# Recognizing the strands, loop and helix of a Nostoc protein

A phenylalanine marks this site on Tetratricopeptide, a Nostoc protein of which the target may be a single domain. It lies in a long loop, with strands on one side and a short helix on the other. A 93-residue minibinder was varied against this surface, each design being made from the running best and compared with it. Everything concluded here about binding comes from computed structures and outcomes, not measurements.

Target sequence: MFLQGHEDWVNSVAFSPDGQRIVSGSNDKTVRLWDVNGQPIGQPFVGHEDWVRSVAFSPDSQRIVSGSDDETIRIWDATTGDCLRVISYKFCAGLNITGVTGLTSAQRIALKLMGAIDNS

Starting binder: SEEKKKKFAEAVADLRDKMQKFLIRVLKRINGVNLESNFKPIDPDEISAAVAKIILKELFPDEVISQIKDGLTEEEKEELEKLQEEAKKLAAQ

Co-folded model of the target and the binder:
């Protein structure tokens, strides 16, 4: 499927559950929204730092989820295009070990490699 | 089917939660550290099946497992094996 406006390959497209809109994700690092006639709605959703591999609408059609080679999932407001949440794929993302005592040096290194925050 | 995709995403989110809780529990027992308050569950309604497949591949990082494996009790080893087997079954779908 070609949607005019993306500057590189489109990797994923999906219809909204309400049938009114189409979302796309591209190697150009953007998520774009279209009406059912293929006309762009608003500006591209910018924030991903690598290829966008997967896109989908939430069941209520109000949110868009995107997954990227930048190792994140982003959740967007489908009306405003605002990025509401960034979630790392890394297993320890969201774990904060700053100032925690009792971990070995090797354990700290492994947890940080897998996404833990250590601002020591 | 859409129902199958939803159940898959739910199973992956549940497995991730179980594995994160397992890690926190083991680190508390072995190292005396309390990290449970730092993890936030993923809402399966917010992810696609394709994104769930990516998450599934990241659930058992060798770098972390290798740092705790020798300190596990027999019950913890069995629990880890069951979680890994569940992941293999989901990956085969």
């Amino acid at each position: 499927m070609f949607l005019q406006g993306h500057e590189d390959w489109v990797n994923s497209v999906a219809f909204s559950p309400d049938g009114q809109r189409i979302v796309s994700g591209s190697n150009d690092k953007t998520v774009r929204l279209w009406d059912v006639n293929g006309q762009p709605i608003g500006q591209p959703f910018v924030g991903h730092e690598d290829w966008v591999r997967s896109v989908a609408f939430s069941p209520d059609s109000q949110r868009i989820v995107s997954g990227s080679d930048d190792e994140t999932i982003r959740i967007w407001d489908a009306t405003t295009g605002d990025c509401l949440r960034v979630i790392s794929y890394k297993f320890c993302a969201g774990l904060n070990i700053t100032g925690v005592t009792g971990l070995t040096s090797a354990q700290r290194i492994a947890l940080k490699l897998m996404g833990a925050i250590d601002n020591s | 089917s859409e129902e199958k995709k939803k159940k898959f995403a739910e199973a992956v989110a549940d497995l991730r939660d179980k594995m994160q809780k397992f890690l926190i529990r083991v680190l508390k027992r072995i190292n005396g550290v309390n990290l449970e308050s730092n993890f936030k569950p993923i809402d399966p309604d917010e992810i696609s099946a394709a994104v769930a497949k990516i998450i599934l591949k990241e659930l058992f990082p060798d770098e972390v497992i290798s740092q705790i494996k020798d300190g596990l009790t027999e019950e913890e080893k069995e629990e880890l094996e069951k979680l890994q087997e569940e992941a293999k079954k989901l990956a085969a779908q």

In the starting model, the binder's first helix met that phenylalanine, the target's Phe91. A long binder loop followed the target's loop, the second helix lay against the strands, and the third faced the target's helix.

## The strand face and the adjoining loops

The first design combined V51E, I55L, F60M and E63I, and was predicted to bind more tightly. In the second helix, Val51 had touched only the target's Ile73. Glu51 kept that contact, reached Val65 and hydrogen-bonded to Ser54, which had previously bonded to the binder's Ser48. Leu55 preserved packing on the target's Ile73 and Tyr89, Met60 grazed Phe91, and Ile63 exchanged Leu113 for Ala110 and Met114. The contributions could not yet be separated, and all four replacements were carried forward.

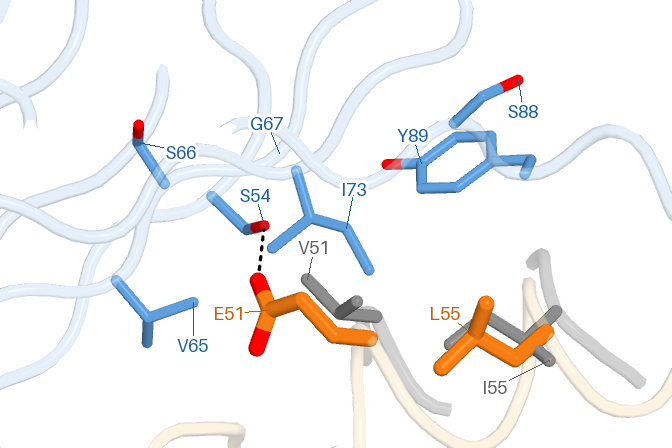
V51E and I55L near the target's Ser54, Val65, Ile73 and Tyr89, with old side chains gray, new ones orange and target residues blue. The close-ups each come from a single predicted structure, whose polar contacts are dashed; only those that persist from model to model count as bonds in the text.

With Q20M and V33G, predicted affinity fell. Met20 still packed on the target's Phe91 and added Cys92, but could not reproduce the glutamine's hydrogen bond to the Phe91 backbone. Gly33, lacking a side chain, only brushed the target loop where valine had covered Val100, Gly102 and Leu103. Either loss could have mattered.

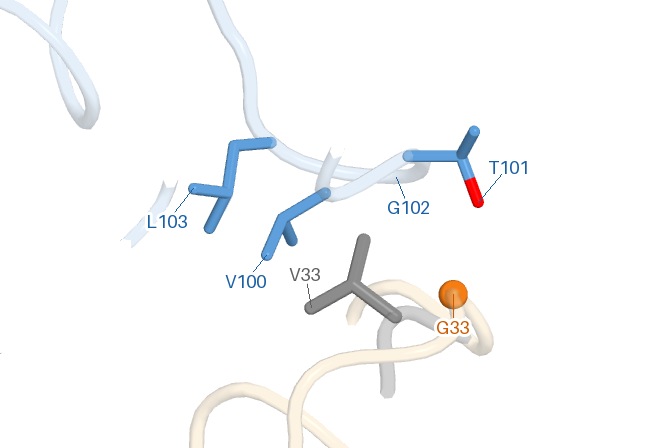
V33G beside the target's Val100, Thr101, Gly102 and Leu103.

E36P with E51F greatly reduced predicted binding. No reliable complex emerged, so any explanation is conjecture. Proline lacks the amide hydrogen that Glu36 may have used in its backbone bond to the target's Asn96, while phenylalanine could not replace Glu51's bond to Ser54.

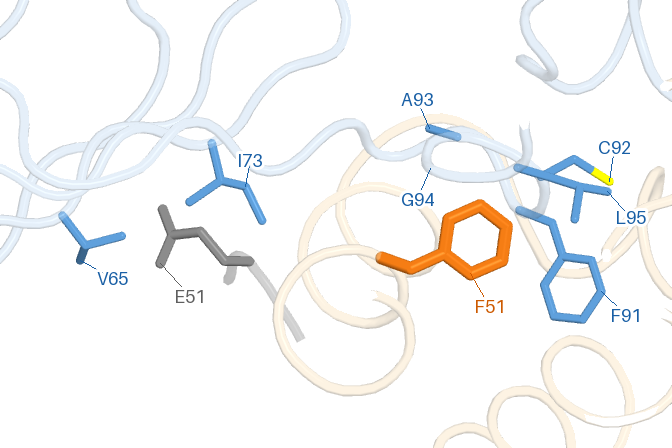
E51F, laid onto the earlier design's pose, with the target's Val65, Ile73 and Phe91 to Leu95.

The design carrying E36N and E46K was predicted to bind more weakly. Asn36 lost the backbone pairing with the target's Asn96. In the same binder loop, Glu46 had rested on the target's Ile75, whereas Lys46 brought a positive charge near Arg63, plausibly causing repulsion. Glu51's hydrogen bond also disappeared.

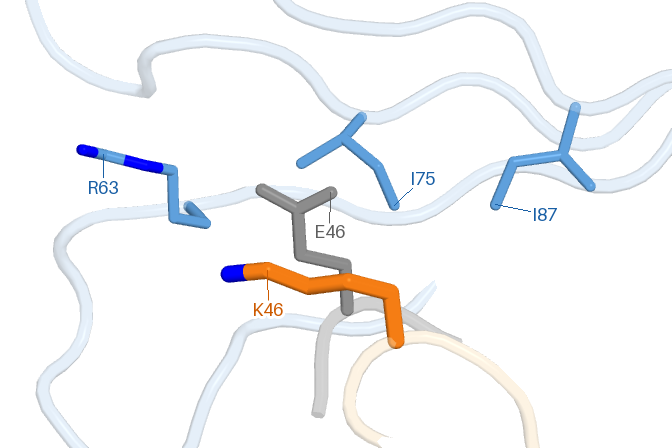
E46K near the target's Arg63, Ile75 and Ile87.

Predicted affinity also fell with E51V alone. Valine retained the target's Ile73 but lost Val65 and the bond to Ser54. Glutamate probably suited this patch because its methylene groups could lie on nonpolar residues while its carboxylate accepted a bond from the serine hydroxyl.

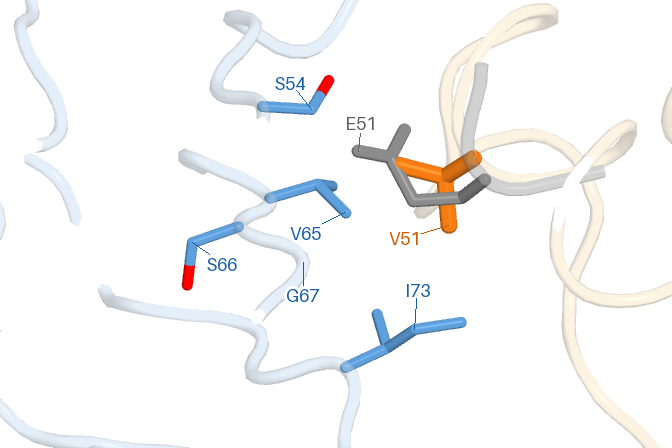
E51V against the target's Ser54, Val65 and Ile73.

V33T, E51V, M60F and I63E together reduced predicted binding. Thr33 shifted from the target's Val100 toward Thr101, Phe60 packed on Phe91, and Glu63 traded Ala110 for Leu113. Val51 reached both Val65 and Ile73 this time, but offered Ser54 no partner. Since E51V had been unfavorable alone, the other replacements could not be judged.

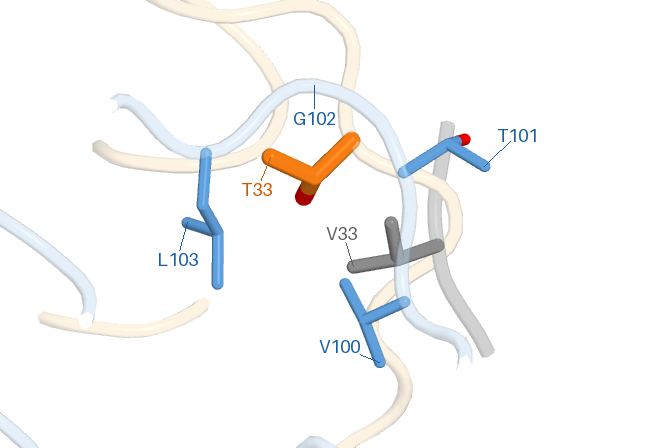
V33T beside the target's Val100 to Leu103.

For L55A, in the second helix, the prediction was weaker binding. Leucine had spanned the target's Ile73 and Tyr89, but alanine reached only the tyrosine. A methyl group was apparently too small to cover this hydrophobic patch. Through all these comparisons, the first design remained the running best.

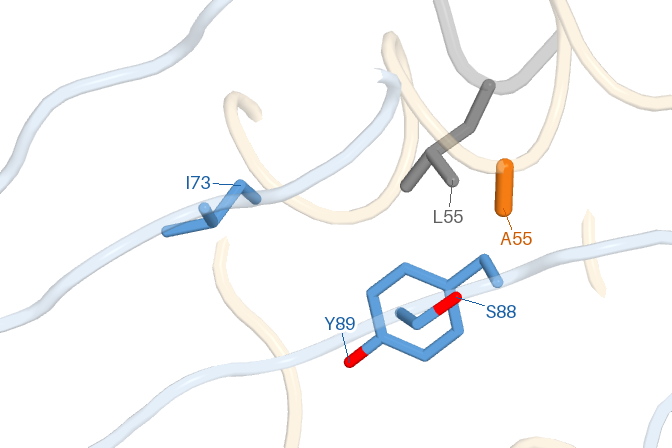
L55A near the target's Ile73, Ser88 and Tyr89.

## The arginine edge and the target helix

D43E, in the long binder loop, improved predicted binding and was retained. Both aspartate and glutamate made only glancing contact with the target's Arg85, so direct contacts did not explain the gain. Elsewhere, the binder's Asp45 formed a salt bridge with the target's Arg63, Glu46 packed on Arg85, and Arg16 bonded to the Ser88 backbone. The longer side chain may have acted indirectly, through the loop's position.

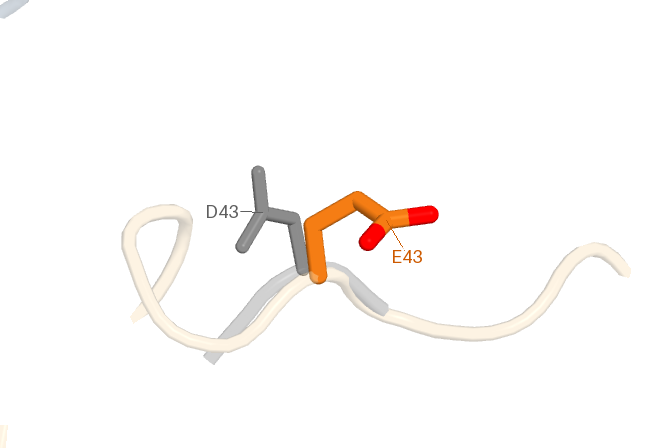
D43E, with no target residue close enough to be drawn.

Predicted affinity rose with I63E and V64F in the third helix. Glu63 gave up isoleucine's contacts with the target's Ala110 and Met114. Phe64, however, spread across Gln107, Ala110, Leu111 and Met114, where valine had met only Met114. A broad ring suited this largely nonpolar face, though its effect was not isolated. The binder's Arg16 also gained bonds to the target's Tyr89 and Lys90 backbones. This design became the running best.

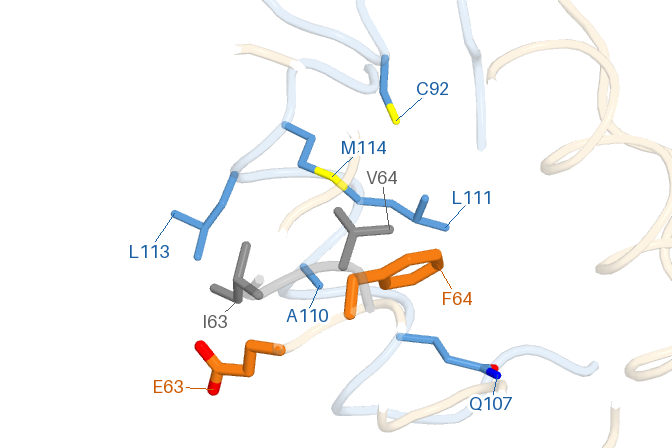
V64F and I63E facing the target's Gln107, Ala110, Leu111, Leu113 and Met114.

N38A with E46N was predicted to bind much more weakly. Ala38 touched the target's Leu95 but lost Asn38's backbone pairing with Gly94, and the binder's nearby pairing with Asn96 went too. Neutral Asn46 stayed against the target's Arg85 without the salt bridge Glu46 had made. Both loop alignment and charge complementarity may have suffered.

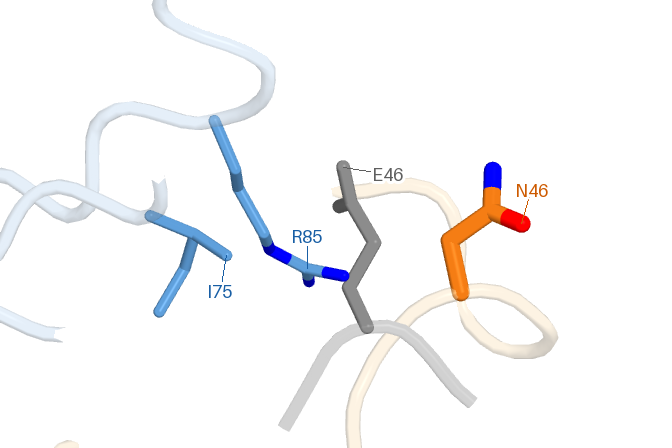
E46N beside the target's Ile75 and Arg85.

The combination M19E, L23T, S48D and F64E sharply reduced predicted binding. It yielded no trustworthy docking arrangement. Previously, Met19 had packed on the target's Phe91, Leu23 on Leu111 and Phe64 across the helix, while Ser48 skimmed Ala56 and Val65. Placing charged or polar groups against so much nonpolar surface was probably costly, although no single replacement could be blamed.

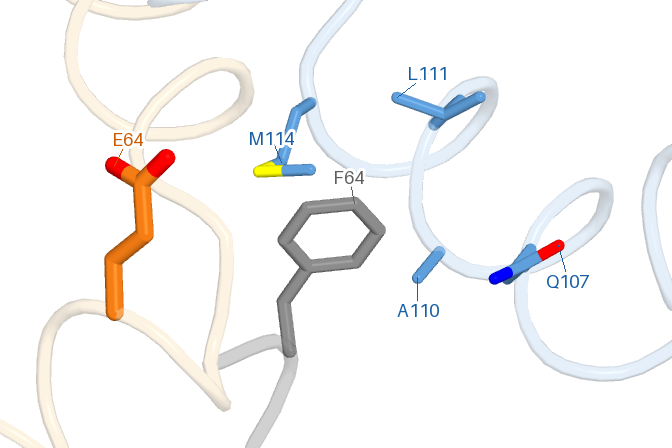
F64E, laid onto the earlier design's pose, with the target's Gln107, Ala110, Leu111 and Met114.

## The paired loops and their flanking helices

L35W lowered predicted affinity. Tryptophan touched the same target residues as leucine, Leu95 and Val100, but the binder's Glu36 and Asn38 lost their backbone bonds to the target's Asn96 and Gly94. The bulky ring may have pushed the two loops out of register.

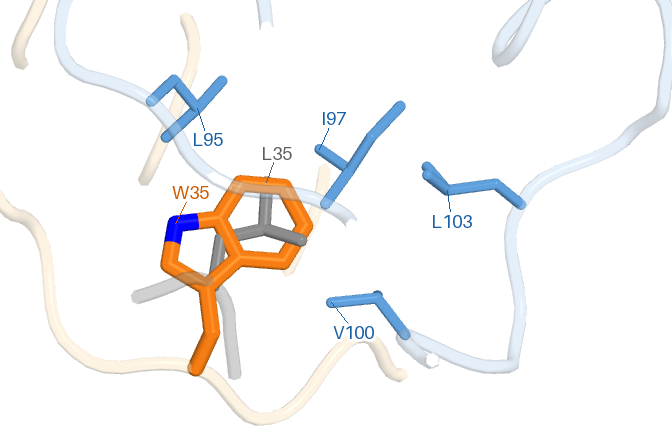
L35W among the target's Leu95, Ile97, Val100 and Leu103.

Predicted binding fell steeply with K21T and E51V. Position 21, in the first helix, made no stable target contact as either lysine or threonine. Val51 kept the packing on the target's Val65 and Ile73 but lacked the Ser54 bond, again suggesting that packing alone was insufficient there. The binder's Arg16 and Lys40 also lost bonds to the target's Ser88 and Arg85, respectively.

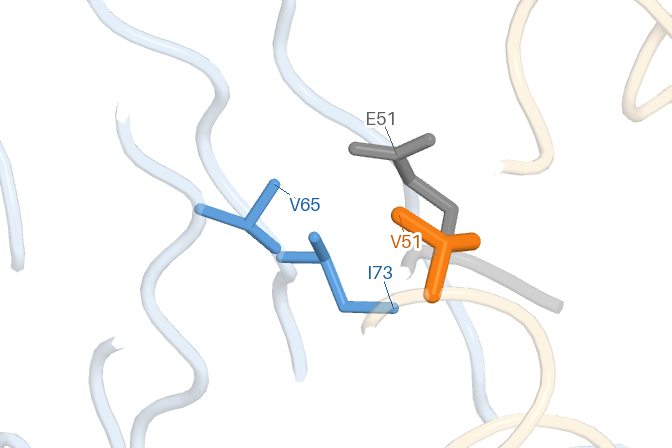
E51V near the target's Val65 and Ile73, with the old binder laid onto the new pose.

A design with S37K, A50V, I54L and L59D was predicted to bind far more weakly. In the second helix, Val50 only skimmed the strands, and Leu54 added the target's Ile73 to the existing Tyr89 contact. In the binder's loops, Lys37 lost serine's contact with the target's Leu95, and Asp59 lost leucine's with Phe91. Those new charges, poorly matched to nonpolar partners, were plausible causes.

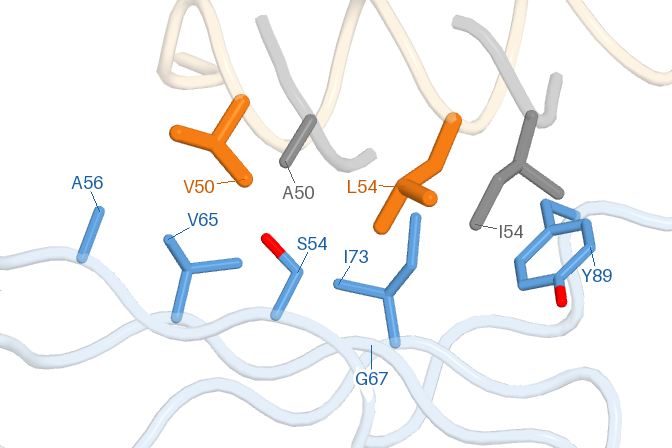
I54L and A50V near the target's Ser54, Ala56, Val65, Ile73 and Tyr89.

R16K with Q67T reduced predicted binding. In the first helix, Lys16 kept the charge and the packing on the target's Phe91, but lost arginine's bonds to the backbone of Ser88, Tyr89 and Lys90. A guanidinium group can reach several carbonyls more readily than a lysine amine can. In the third helix, Thr67 still touched the target's Ala106 and bonded to Gln107, now through its own backbone.

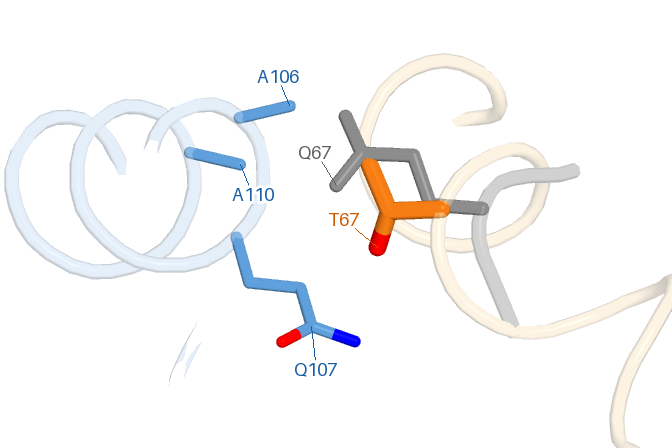
Q67T beside the target's Ala106, Gln107 and Ala110.

When E51V was made alone in this later running best, predicted affinity fell sharply. Valine again lost the target's Ser54 and Val65, and the binder's Ile47 slipped off Ile73. The preference for glutamate thus held in both backgrounds.

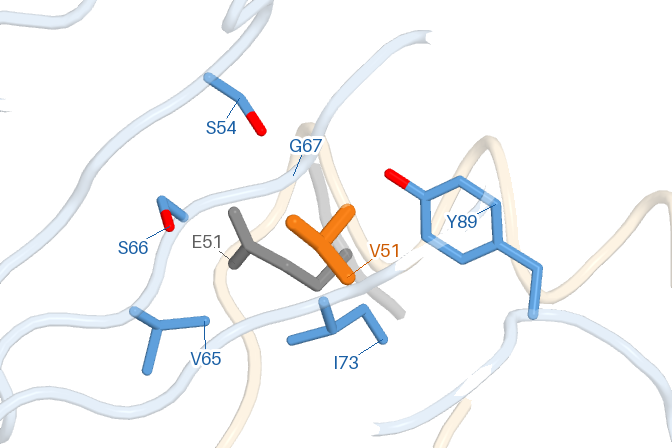
E51V with the target's Ser54, Val65, Ile73 and Tyr89.

N38S, F39W, K40Q and I47S, all in the long binder loop, greatly reduced predicted binding. Trp39 extended phenylalanine's contacts with the target's Cys92 and Leu95 to Phe91, Ala93 and Gly94. However, the backbone bond at binder position 38 moved from the target's Gly94 to Asn96, and that at position 40 from Arg85 to Gly94. Ser47 lost isoleucine's hold on Ile73. The loop appeared to have shifted register, and the tryptophan's wider reach evidently did not compensate.

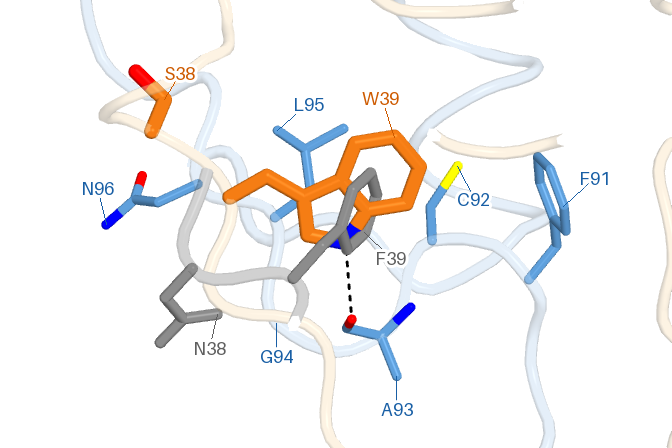
F39W and N38S along the target's Phe91 to Asn96, with the old binder laid onto the new pose.

With R16G and P41S, predicted binding was far weaker. The complex could not be modelled with confidence. Glycine removed the side chain that had bonded to the target's backbone from Ser88 to Lys90. Serine may have loosened the loop where Pro41's backbone had bonded to the target's Arg85.

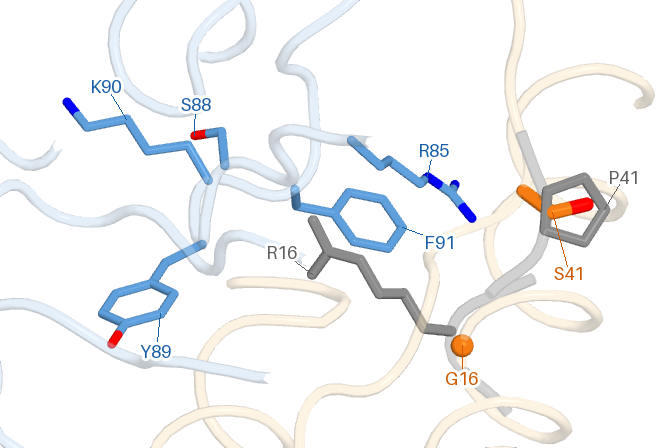
R16G and P41S, laid onto the earlier design's pose, with the target's Arg85 and Ser88 to Phe91.

## The whole interface

The best design overall was the one that introduced I63E and V64F. It differed from the start by D43E, V51E, I55L, F60M and V64F, position 63 having returned to glutamate. It was predicted to bind much more tightly than the starting binder, with a confidently modelled interface.

Final binder: SEEKKKKFAEAVADLRDKMQKFLIRVLKRINGVNLESNFKPIEPDEISAAEAKILLKELMPDEFISQIKDGLTEEEKEELEKLQEEAKKLAAQ

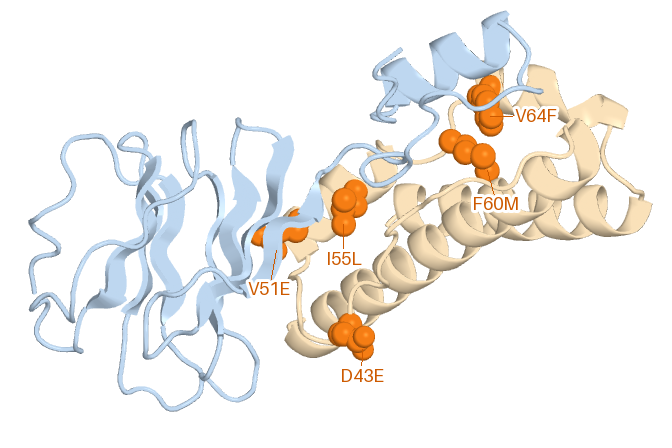
The final complex, with the target pale blue, the binder pale orange and side chains that differ from the start as orange spheres.

On the strands, the predictions favored glutamate at binder position 51, bonding to the target's Ser54 while covering Val65 and Ile73. They also favored a hydrophobic side chain as large as leucine at 55, spanning the target's Ile73 and Tyr89. Along the binder's loop, they preferred leucine at 35, glutamate at 43 and intact backbone pairing with the target's Gly94 and Asn96.

Other preferences were less certain because they came from combined replacements. The favored designs surrounded the target's Phe91 with the binder's Met19, Leu59 and Met60, and bonded to the nearby backbone through Arg16 and Gln20. They also set an acidic residue at 46 against the target's Arg85 and an aromatic ring at 64 against its helix. The predictions argued against valine at 51, alanine at 55 and tryptophan at 35, and more tentatively against charges on the nonpolar patches or lysine facing the target's arginines.